The target is UPF0237 protein DBY32_05990, from bacteria.

Target sequence: MRIVVTIVGKDRVGIIARVSNVLAEHNINILNINQNIMDGFFNMVLIANMENADLQLDKLKEVFNTLGEELGVEARVQSEDIFTAMHRI

Starting minibinder sequence: SEIEYFEAILEAMKATDDAEEVKRYFREVGDKYSPQFKVVLKNADKVLKQLGGKISPEAVIDYYLFLFEAMIKVLKNQ

The two are predicted to dock like this:
């Protein structure tokens, strides 16, 4: 299952490192990262594969909510299935 | 105030079920007040393209609403 992780907030040292470490700790492989910093504003959207993850999506959402509070950023985790629909009918 | 403007735009975005209208609001705010809104929209669009296939309009609107709300929070704390 692929997931979309979104981080938006005030830029601070170590956001990418903290997010990457959390994903690695749970056996979640990052496939692609898109991020930008402008005038101290940080935004990042990444795609990851949680096929081999050691926790379920609901728990991962809780982990990222806590991480977001710790870092002072807004964090959201969604399954790619939320975004995809049957489109060839 | 600027914050009251952002909140009025957010309420207008919540009132529509048209994803293109929501994106127009993002671009309008980017043009008038902060180009960061256009950057966030562009990054979101890149990721949605990488998911492939047809993307649910409802999920896109919800995602854009989250992004807009998050950006307002950042601007309020500046």
């Amino acid at each position: 299952m692929r997931i979309v992780v979104t981080i938006v907030g005030k830029d601070r040292v170590g956001i990418i490192a903290r997010v990457s470490n959390v994903l690695a700790e749970h056996n979640i492989n990052i496939l692609n990262i898109n991020q930008n910093i402008m005038d101290g504003f940080f935004n990042m959207v990444l795609i990851a594969n949680m096929e081999n993850a050691d926790l379920q999506l609901d728990k991962l959402k809780e982990v990222f909510n806590t991480l977001g509070e710790e870092l002072g950023v807004e964090a959201r985790v969604q399954s790619e299935d939320i975004f995809t629909a049957m489109h060839r009918i | 105030s600027e914050i009251e403007y952002f909140e009025a735009i957010l309420e207008a975005m919540k009132a529509t079920d048209d994803a293109e209208e929501v994106k127009r609001y993002f671009r309008e705010v980017g043009d008038k007040y902060s180009p960061q809104f256009k950057v966030v929209l562009k990054n979101a669009d890149k990721v949605l393209k990488q998911l492939g296939g047809k993307i649910s309009p409802e999920a896109v609107i919800d995602y854009y609403l989250f992004l807009f709300e998050a950006m307002i929070k950042v601007l309020k704390n500046q």

None of these binders has been made or tested, so every structure and binding outcome here is a computed prediction.

What happens when the binder receives Leu51Lys + Tyr63Phe + Ala70Arg? By the model, it is far less likely to bind than the starting design, which remains the parent sequence. Originally, Leu51 in helix 3 lies against the target's Val4, Ile47 and Phe83. In helix 4, Tyr63 hydrogen-bonds to target Thr6, and Ala70 meets target Val8 and Glu74. The edited binder cannot be placed reliably. Putting charges beside nonpolar surfaces is a plausible cause, though no edit is isolated.

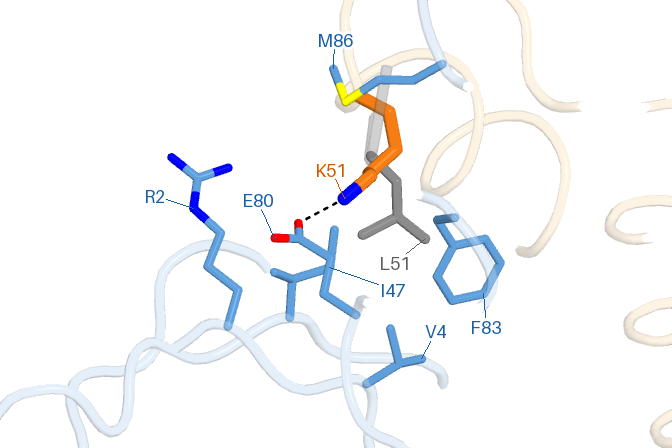
Leu51Lys near target Val4, Ile47 and Phe83, with the old side chain gray, the new one orange and target residues blue. Throughout, dashed lines are the polar contacts of just the one model drawn; the text counts only contacts that most of the models share.

How does Asn43Glu, in binder helix 3, fare? The model rates binding less likely, and the edit is dropped. The binder's Asn43 hydrogen-bonds to the target's own Asn43, whereas glutamate only rests against target Asn36. Binder Gln36 also loses its hydrogen bond to the backbone of target Met38. A neutral amide can both donate and accept hydrogen bonds, which may suit this asparagine-rich patch better than a carboxylate.

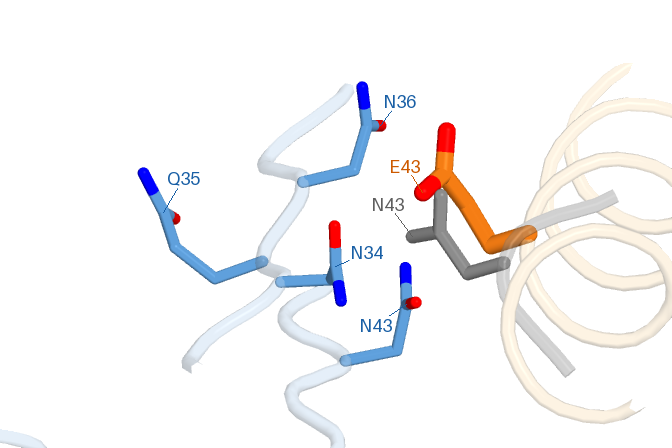
Asn43Glu beside target Asn34, Asn36 and Asn43.

What follows from Val47Lys + Ile55Ala + Phe66Ala + Ala70Ile? Binding becomes far less likely in the model, so the parent sequence stays. In that sequence, binder Val47 nestles among target Val4, Val45 and Ile47, loop residue Ile55 touches target Phe83, and Phe66 covers target Thr6, Glu74 and Arg76. No dependable arrangement emerges after the edits. Adding charge at a hydrophobic site, shrinking two contact residues and enlarging Ala70 could each contribute.

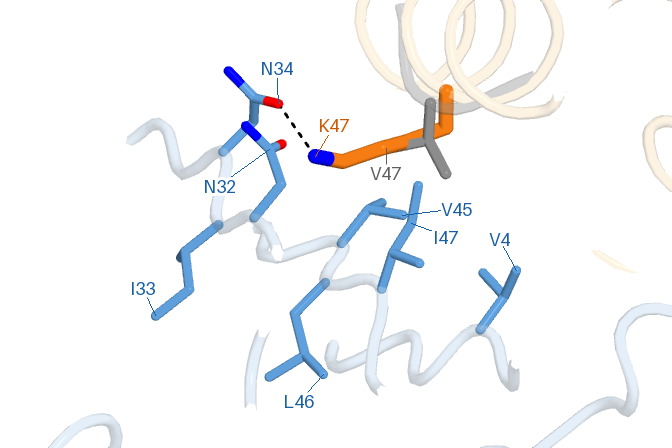
Val47Lys among target Val4, Asn34, Val45 and Ile47.

What does Ser56Tyr do in the binder loop between helices 3 and 4? Predicted binding is about as likely as before, and serine stays. Both residues form a backbone-to-backbone hydrogen bond with target Phe83. Tyrosine also reaches target Thr84, Ala85 and Met86, so extra contact along this loop does not necessarily bring a benefit.

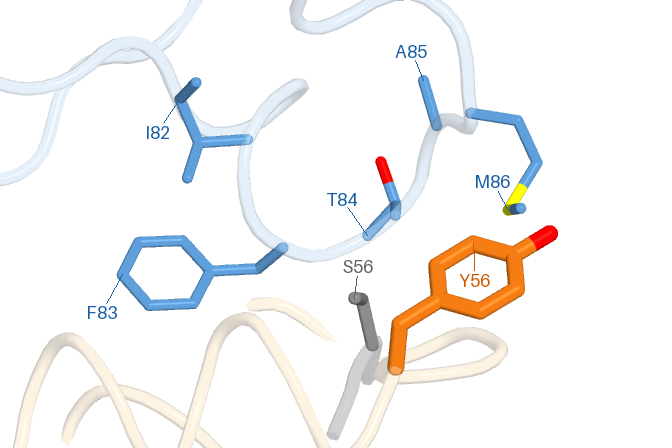
Ser56Tyr alongside target Phe83, Thr84, Ala85 and Met86.

How does the binder respond to Gly53Ala + Phe66Ala + Ala70Val? It is less likely to bind, by the model, and the set is discarded. Position 53, in the loop, has little contact either way. Ala66 makes a backbone hydrogen bond to target Arg76 but gives up the ring's broad coverage, while Val70 extends to that same arginine. Binder Asp62 loses its salt bridge to Arg76, and Ser56 its backbone bond to target Phe83. Removing the ring may unsettle helix 4, although the other edits could share responsibility.

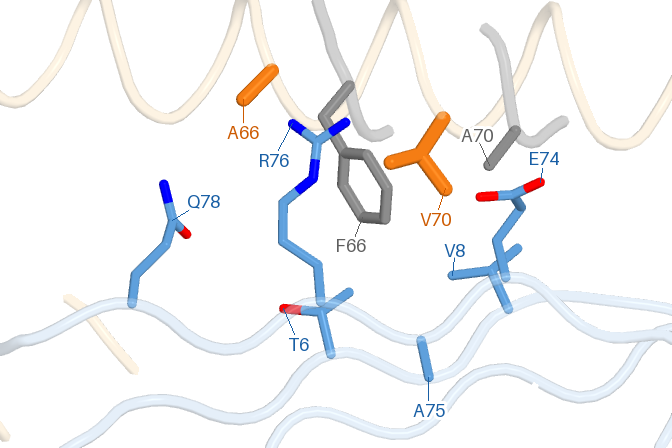
Phe66Ala + Ala70Val facing target Thr6, Val8, Glu74 and Arg76.

Where does Pro35Ile + Leu51Ile + Ser56Gly + Leu67Phe lead? The model finds this version less likely to bind, leaving the parent sequence unchanged. Ile35 touches target Met38 as proline does, and Phe67 settles against target Thr6, Val8 and Val45, with more contact than leucine. Ile51 trades target Arg2 and Val4 for Glu80. Gly56 loses the backbone bond to target Phe83, and binder Gln36 lets go of Met38. Glycine may loosen the loop, but this step cannot separate the effects.

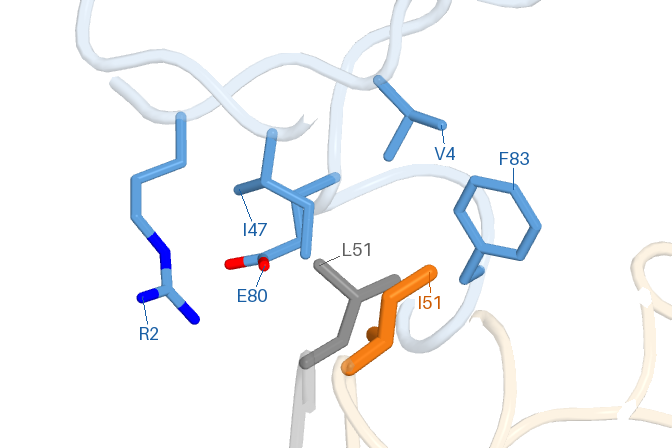
Leu51Ile near target Val4, Ile47, Glu80 and Phe83.

And Leu51Ile + Ser56Asn? This pair makes the binder more likely to bind, by the model, and becomes the parent sequence. Ile51 sits against target Glu80 and Phe83, giving up leucine's contacts with Val4 and Ile47 and its backbone bond to Arg2. Asn56 preserves the backbone bond to Phe83, while binder Ile55 slips away from that residue. The contacts do not explain the gain, but they do show Ile51 working in different company from the previous step.

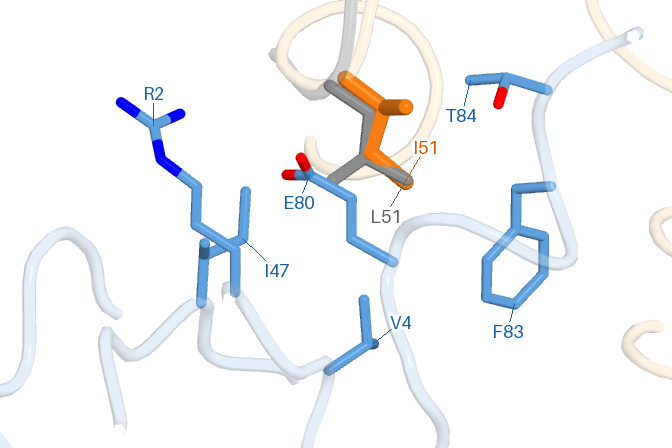
Leu51Ile with target Arg2, Val4, Glu80 and Phe83.

What comes of Leu48Lys + Asn56Ser? The predicted likelihood of binding falls sharply, and neither edit is kept. Leu48, in binder helix 3, leans on target Phe83, but lysine finds no lasting partner. Ser56 retains the backbone bond and also touches target Met86. Since serine serves in the starting design, replacing a hydrophobic neighbor of Phe83 with a charge is the likelier cause, though that is an inference.

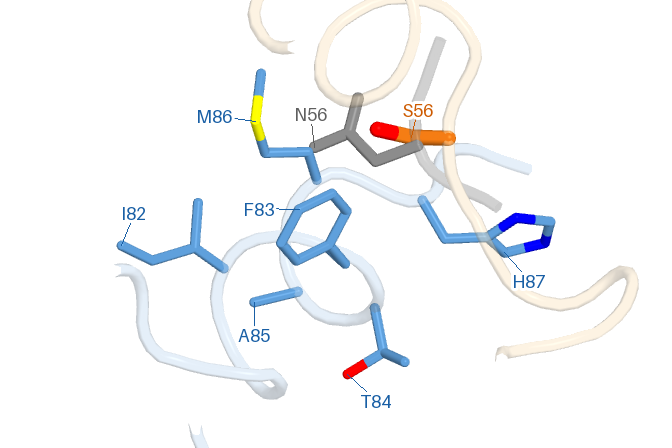
Asn56Ser beside target Phe83, Thr84 and Met86.

What is the effect of Ile55Met in the binder loop? The model judges binding more likely, and the edit joins the parent sequence. Ile55 now only grazes target Phe83 and Ala85, whereas methionine rests firmly against Phe83. Its longer, flexible side chain probably reaches the aromatic ring more easily than branched isoleucine does.

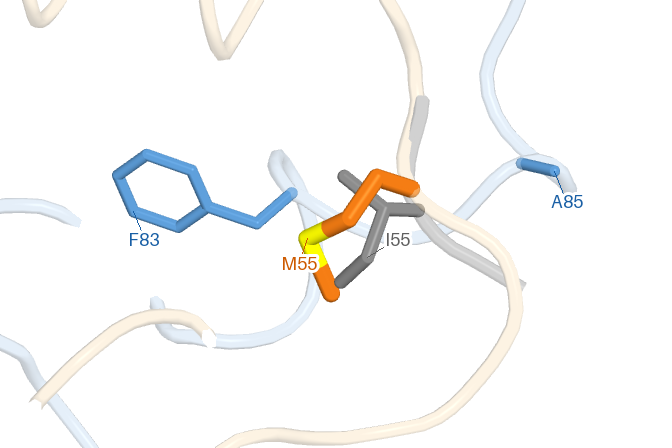
Ile55Met next to target Phe83 and Ala85.

What about Phe66Trp in helix 4? The resulting binder is more likely to bind in the model, so tryptophan is carried forward. It keeps phenylalanine's contacts with target Thr6, Glu74 and Arg76 and adds Ala75, although binder Gln36 loses a hydrogen bond to target Asp39. The broader ring seems to cover these strands more fully. That fits the poorer predictions for both sets containing Ala66.

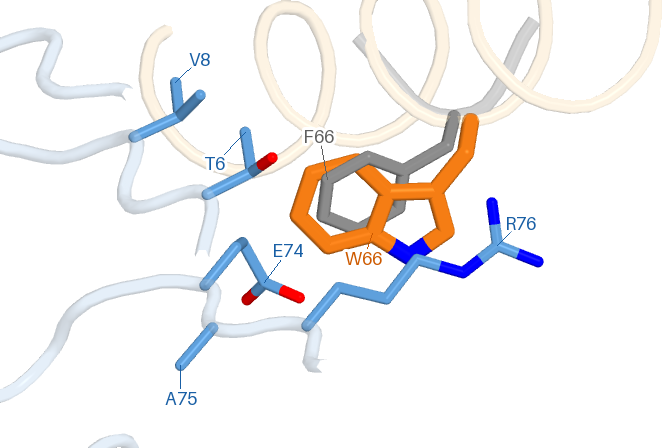
Phe66Trp over target Thr6, Glu74, Ala75 and Arg76.

How does Val40Ala + Val47Leu + Tyr63Phe + Leu65Val turn out? By the model, binding is more likely, and all four edits enter the parent sequence. Binder Leu47 adds target Val4 and Leu46 to valine's contacts with Val45 and Ile47. Ala40 withdraws from target Phe41, which binder Leu75 now touches. Phe63 stays against target Phe83 without tyrosine's hydrogen bond to Thr6, and position 65 remains off the interface. Better filling around position 47 is a reasonable but unproven explanation. Tyr63Phe is evidently tolerable here, which points toward the charged edits as the trouble in the first step.

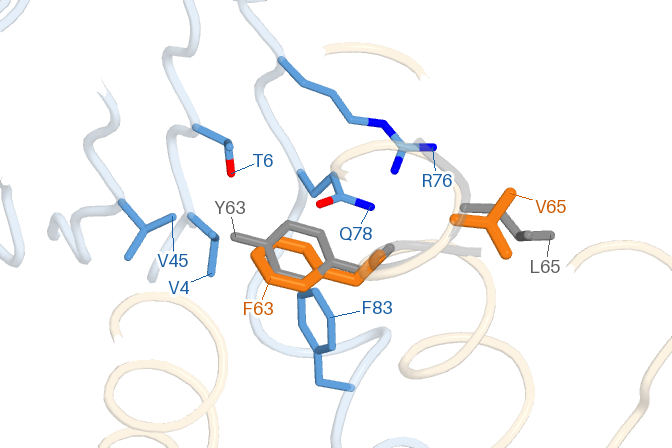
Tyr63Phe + Leu65Val with target Thr6, Val45 and Phe83.

What does Lys73Tyr bring to helix 4? The modelled chance of binding hardly moves, and lysine is retained. In this parent sequence Lys73 only brushes target Glu74, while tyrosine lies against it. A closer fit at this end of the helix appears to offer little.

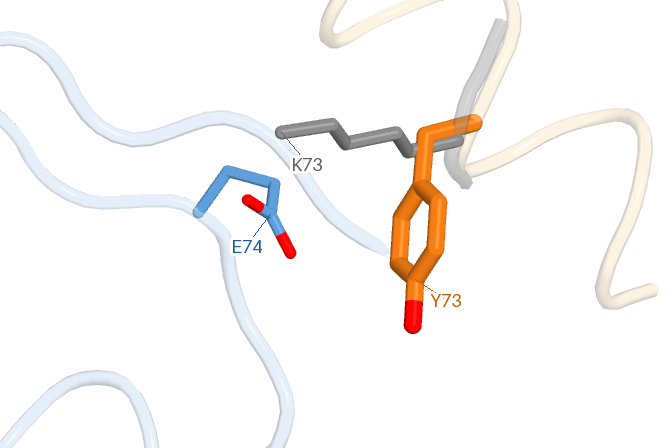
Lys73Tyr beside target Glu74.

What results from Glu4Ala + Val39Ile + Ala40Ser + Met71Thr? The binder comes out less likely to bind by the model, and the edits are set aside. Position 4, in helix 1, is away from the target. Ile39 keeps valine's contacts with target Asn36 and Met38, and Ser40 gains a hydrogen bond to target Asn43. Thr71 still meets target Phe41, but binder Leu75 no longer does. More polar surroundings for that ring may outweigh the new bond, though no single edit can be blamed.

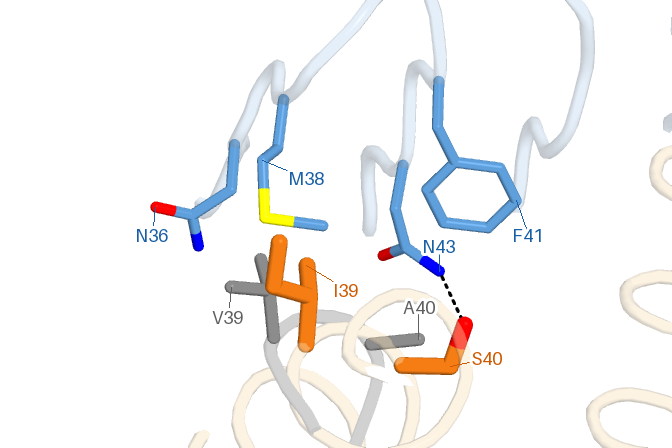
Val39Ile + Ala40Ser near target Asn36, Met38, Phe41 and Asn43.

How does Leu47Met + Ile51Leu + Leu67Met + Lys73Arg compare? The model finds it about equally likely to bind, so the parent sequence stands. Binder Met47 exchanges target Leu46 for Phe83, and Leu51 recovers its original contacts with target Arg2, Val4 and Ile47. Met67 meets target Thr6, and Arg73 forms a salt bridge with target Glu74. These edits preserve each position's chemical character, so they may all be tolerated, or their effects may cancel.

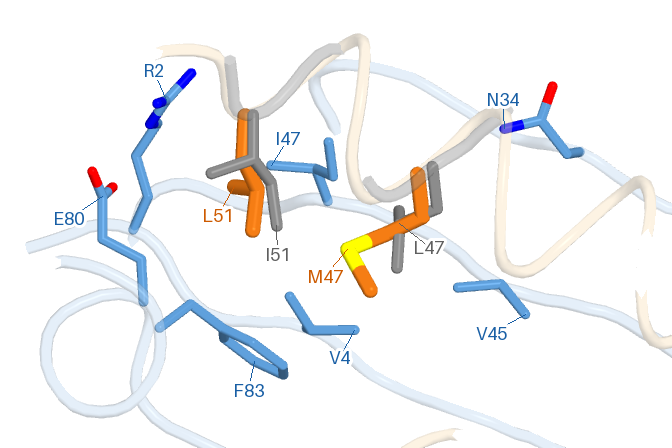
Leu47Met + Ile51Leu facing target Val4, Val45, Ile47 and Phe83.

What happens with Met71Arg in helix 4? Binding is predicted to be less likely, and methionine remains. Both side chains touch target Phe41, but with arginine, binder Asp62 loses a hydrogen bond to target Gln78. Arginine can interact well with aromatic rings, yet here the cost of partly burying its charge may be greater than the return.

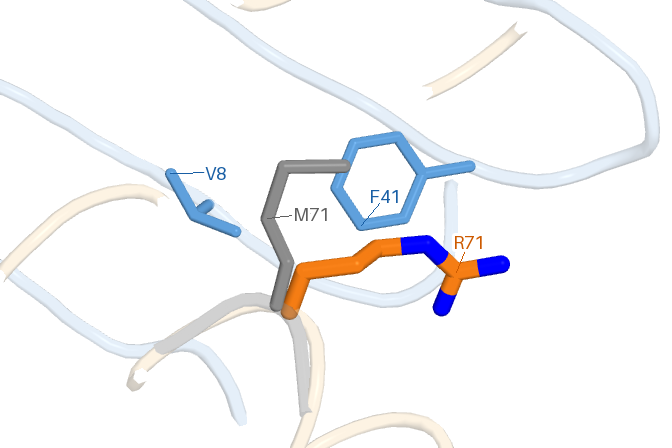
Met71Arg near target Val8 and Phe41.

What does Phe37Ala + Leu48Met + Pro57Ser do? The model considers this binder more likely to bind, and it becomes the parent sequence. Met48 keeps leucine's contact with target Phe83, while positions 37 and 57 stay off the target. Binder Lys54 gains a backbone hydrogen bond to target Ala85, and Ala40 meets target Phe41 as Leu75 leaves it. The Asp62 bond to target Gln78 is lost. A small resettling of the binder's helices and loop could explain the gain, with no edit isolated.

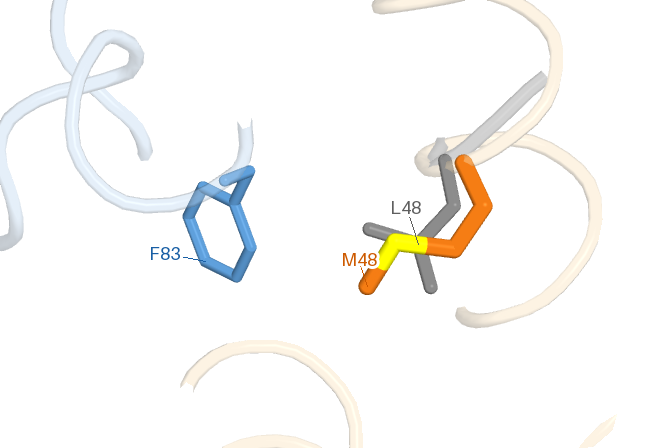
Leu48Met against target Phe83.

How does Met71Ala fare? Binding is about as likely as before, by the model, and the parent sequence keeps methionine. Alanine still touches target Phe41, and binder Lys73 moves against target Glu74. Together with the arginine result and the set containing threonine, this suggests that nonpolar character matters more than size at position 71.

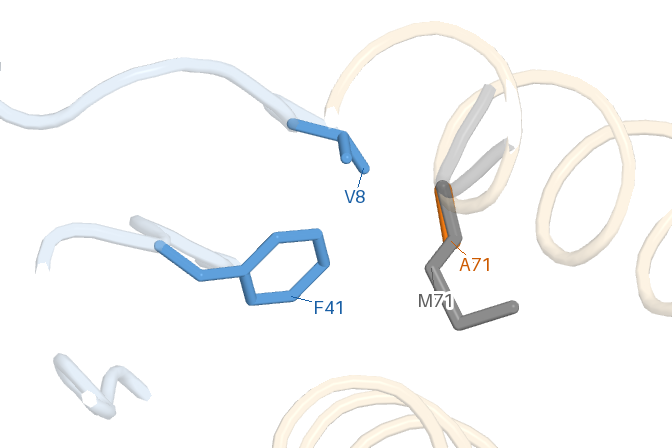
Met71Ala beside target Val8 and Phe41.

The best design overall is the one produced by Phe37Ala + Leu48Met + Pro57Ser. It also carries Val40Ala + Val47Leu + Leu51Ile + Ile55Met + Ser56Asn + Tyr63Phe + Leu65Val + Phe66Trp. By the model, it is far more likely to bind than the starting design, and its interface is predicted with confidence.

Final sequence: SEIEYFEAILEAMKATDDAEEVKRYFREVGDKYSPQAKVALKNADKLMKQIGGKMNSEAVIDFYVWLFEAMIKVLKNQ

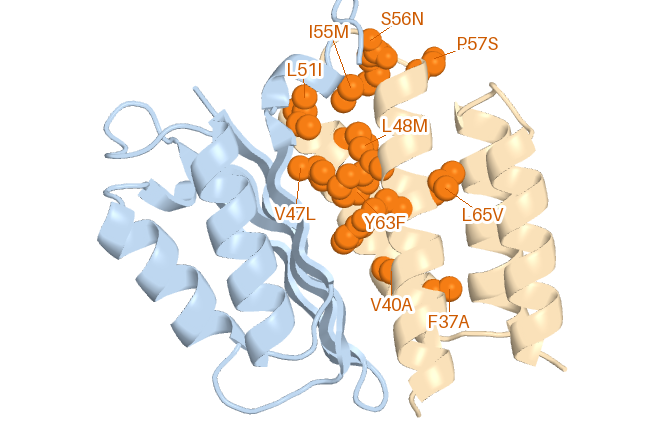
The final complex, with the target pale blue, the binder pale orange and side chains that differ from the start as orange spheres.

For this target, the predictions favor a binder that surrounds target Phe83 with nonpolar side chains, here Met48, Ile51, Met55, Ala59 and Phe63, while its loop forms backbone hydrogen bonds to Phe83 and Ala85. They also favor an aliphatic residue at binder position 47 against target Val4, Val45 and Ile47, and a large aromatic at position 66 across target Thr6 and Glu74 to Arg76. Methionine at 55 and tryptophan at 66 have the clearest support, since each is tested alone. Near target Phe41, binder position 71 seems to need a nonpolar residue, though not a large one.

Polar groups fit where they have partners. Binder Asn43 and Gln50 hydrogen-bond to the target's asparagines, Asp62 pairs with target Arg76, and Lys73 with target Glu74, although position 73 also accepts tyrosine.

The predictions argue against glutamate at binder position 43 and arginine at 71. From combined edits, and so less certainly, they also argue against lysine at 47, 48 or 51, arginine at 70, glycine at 56 and alanine at 66. Added contacts alone are a poor guide, since several steps gain them without becoming any more likely to bind in the model.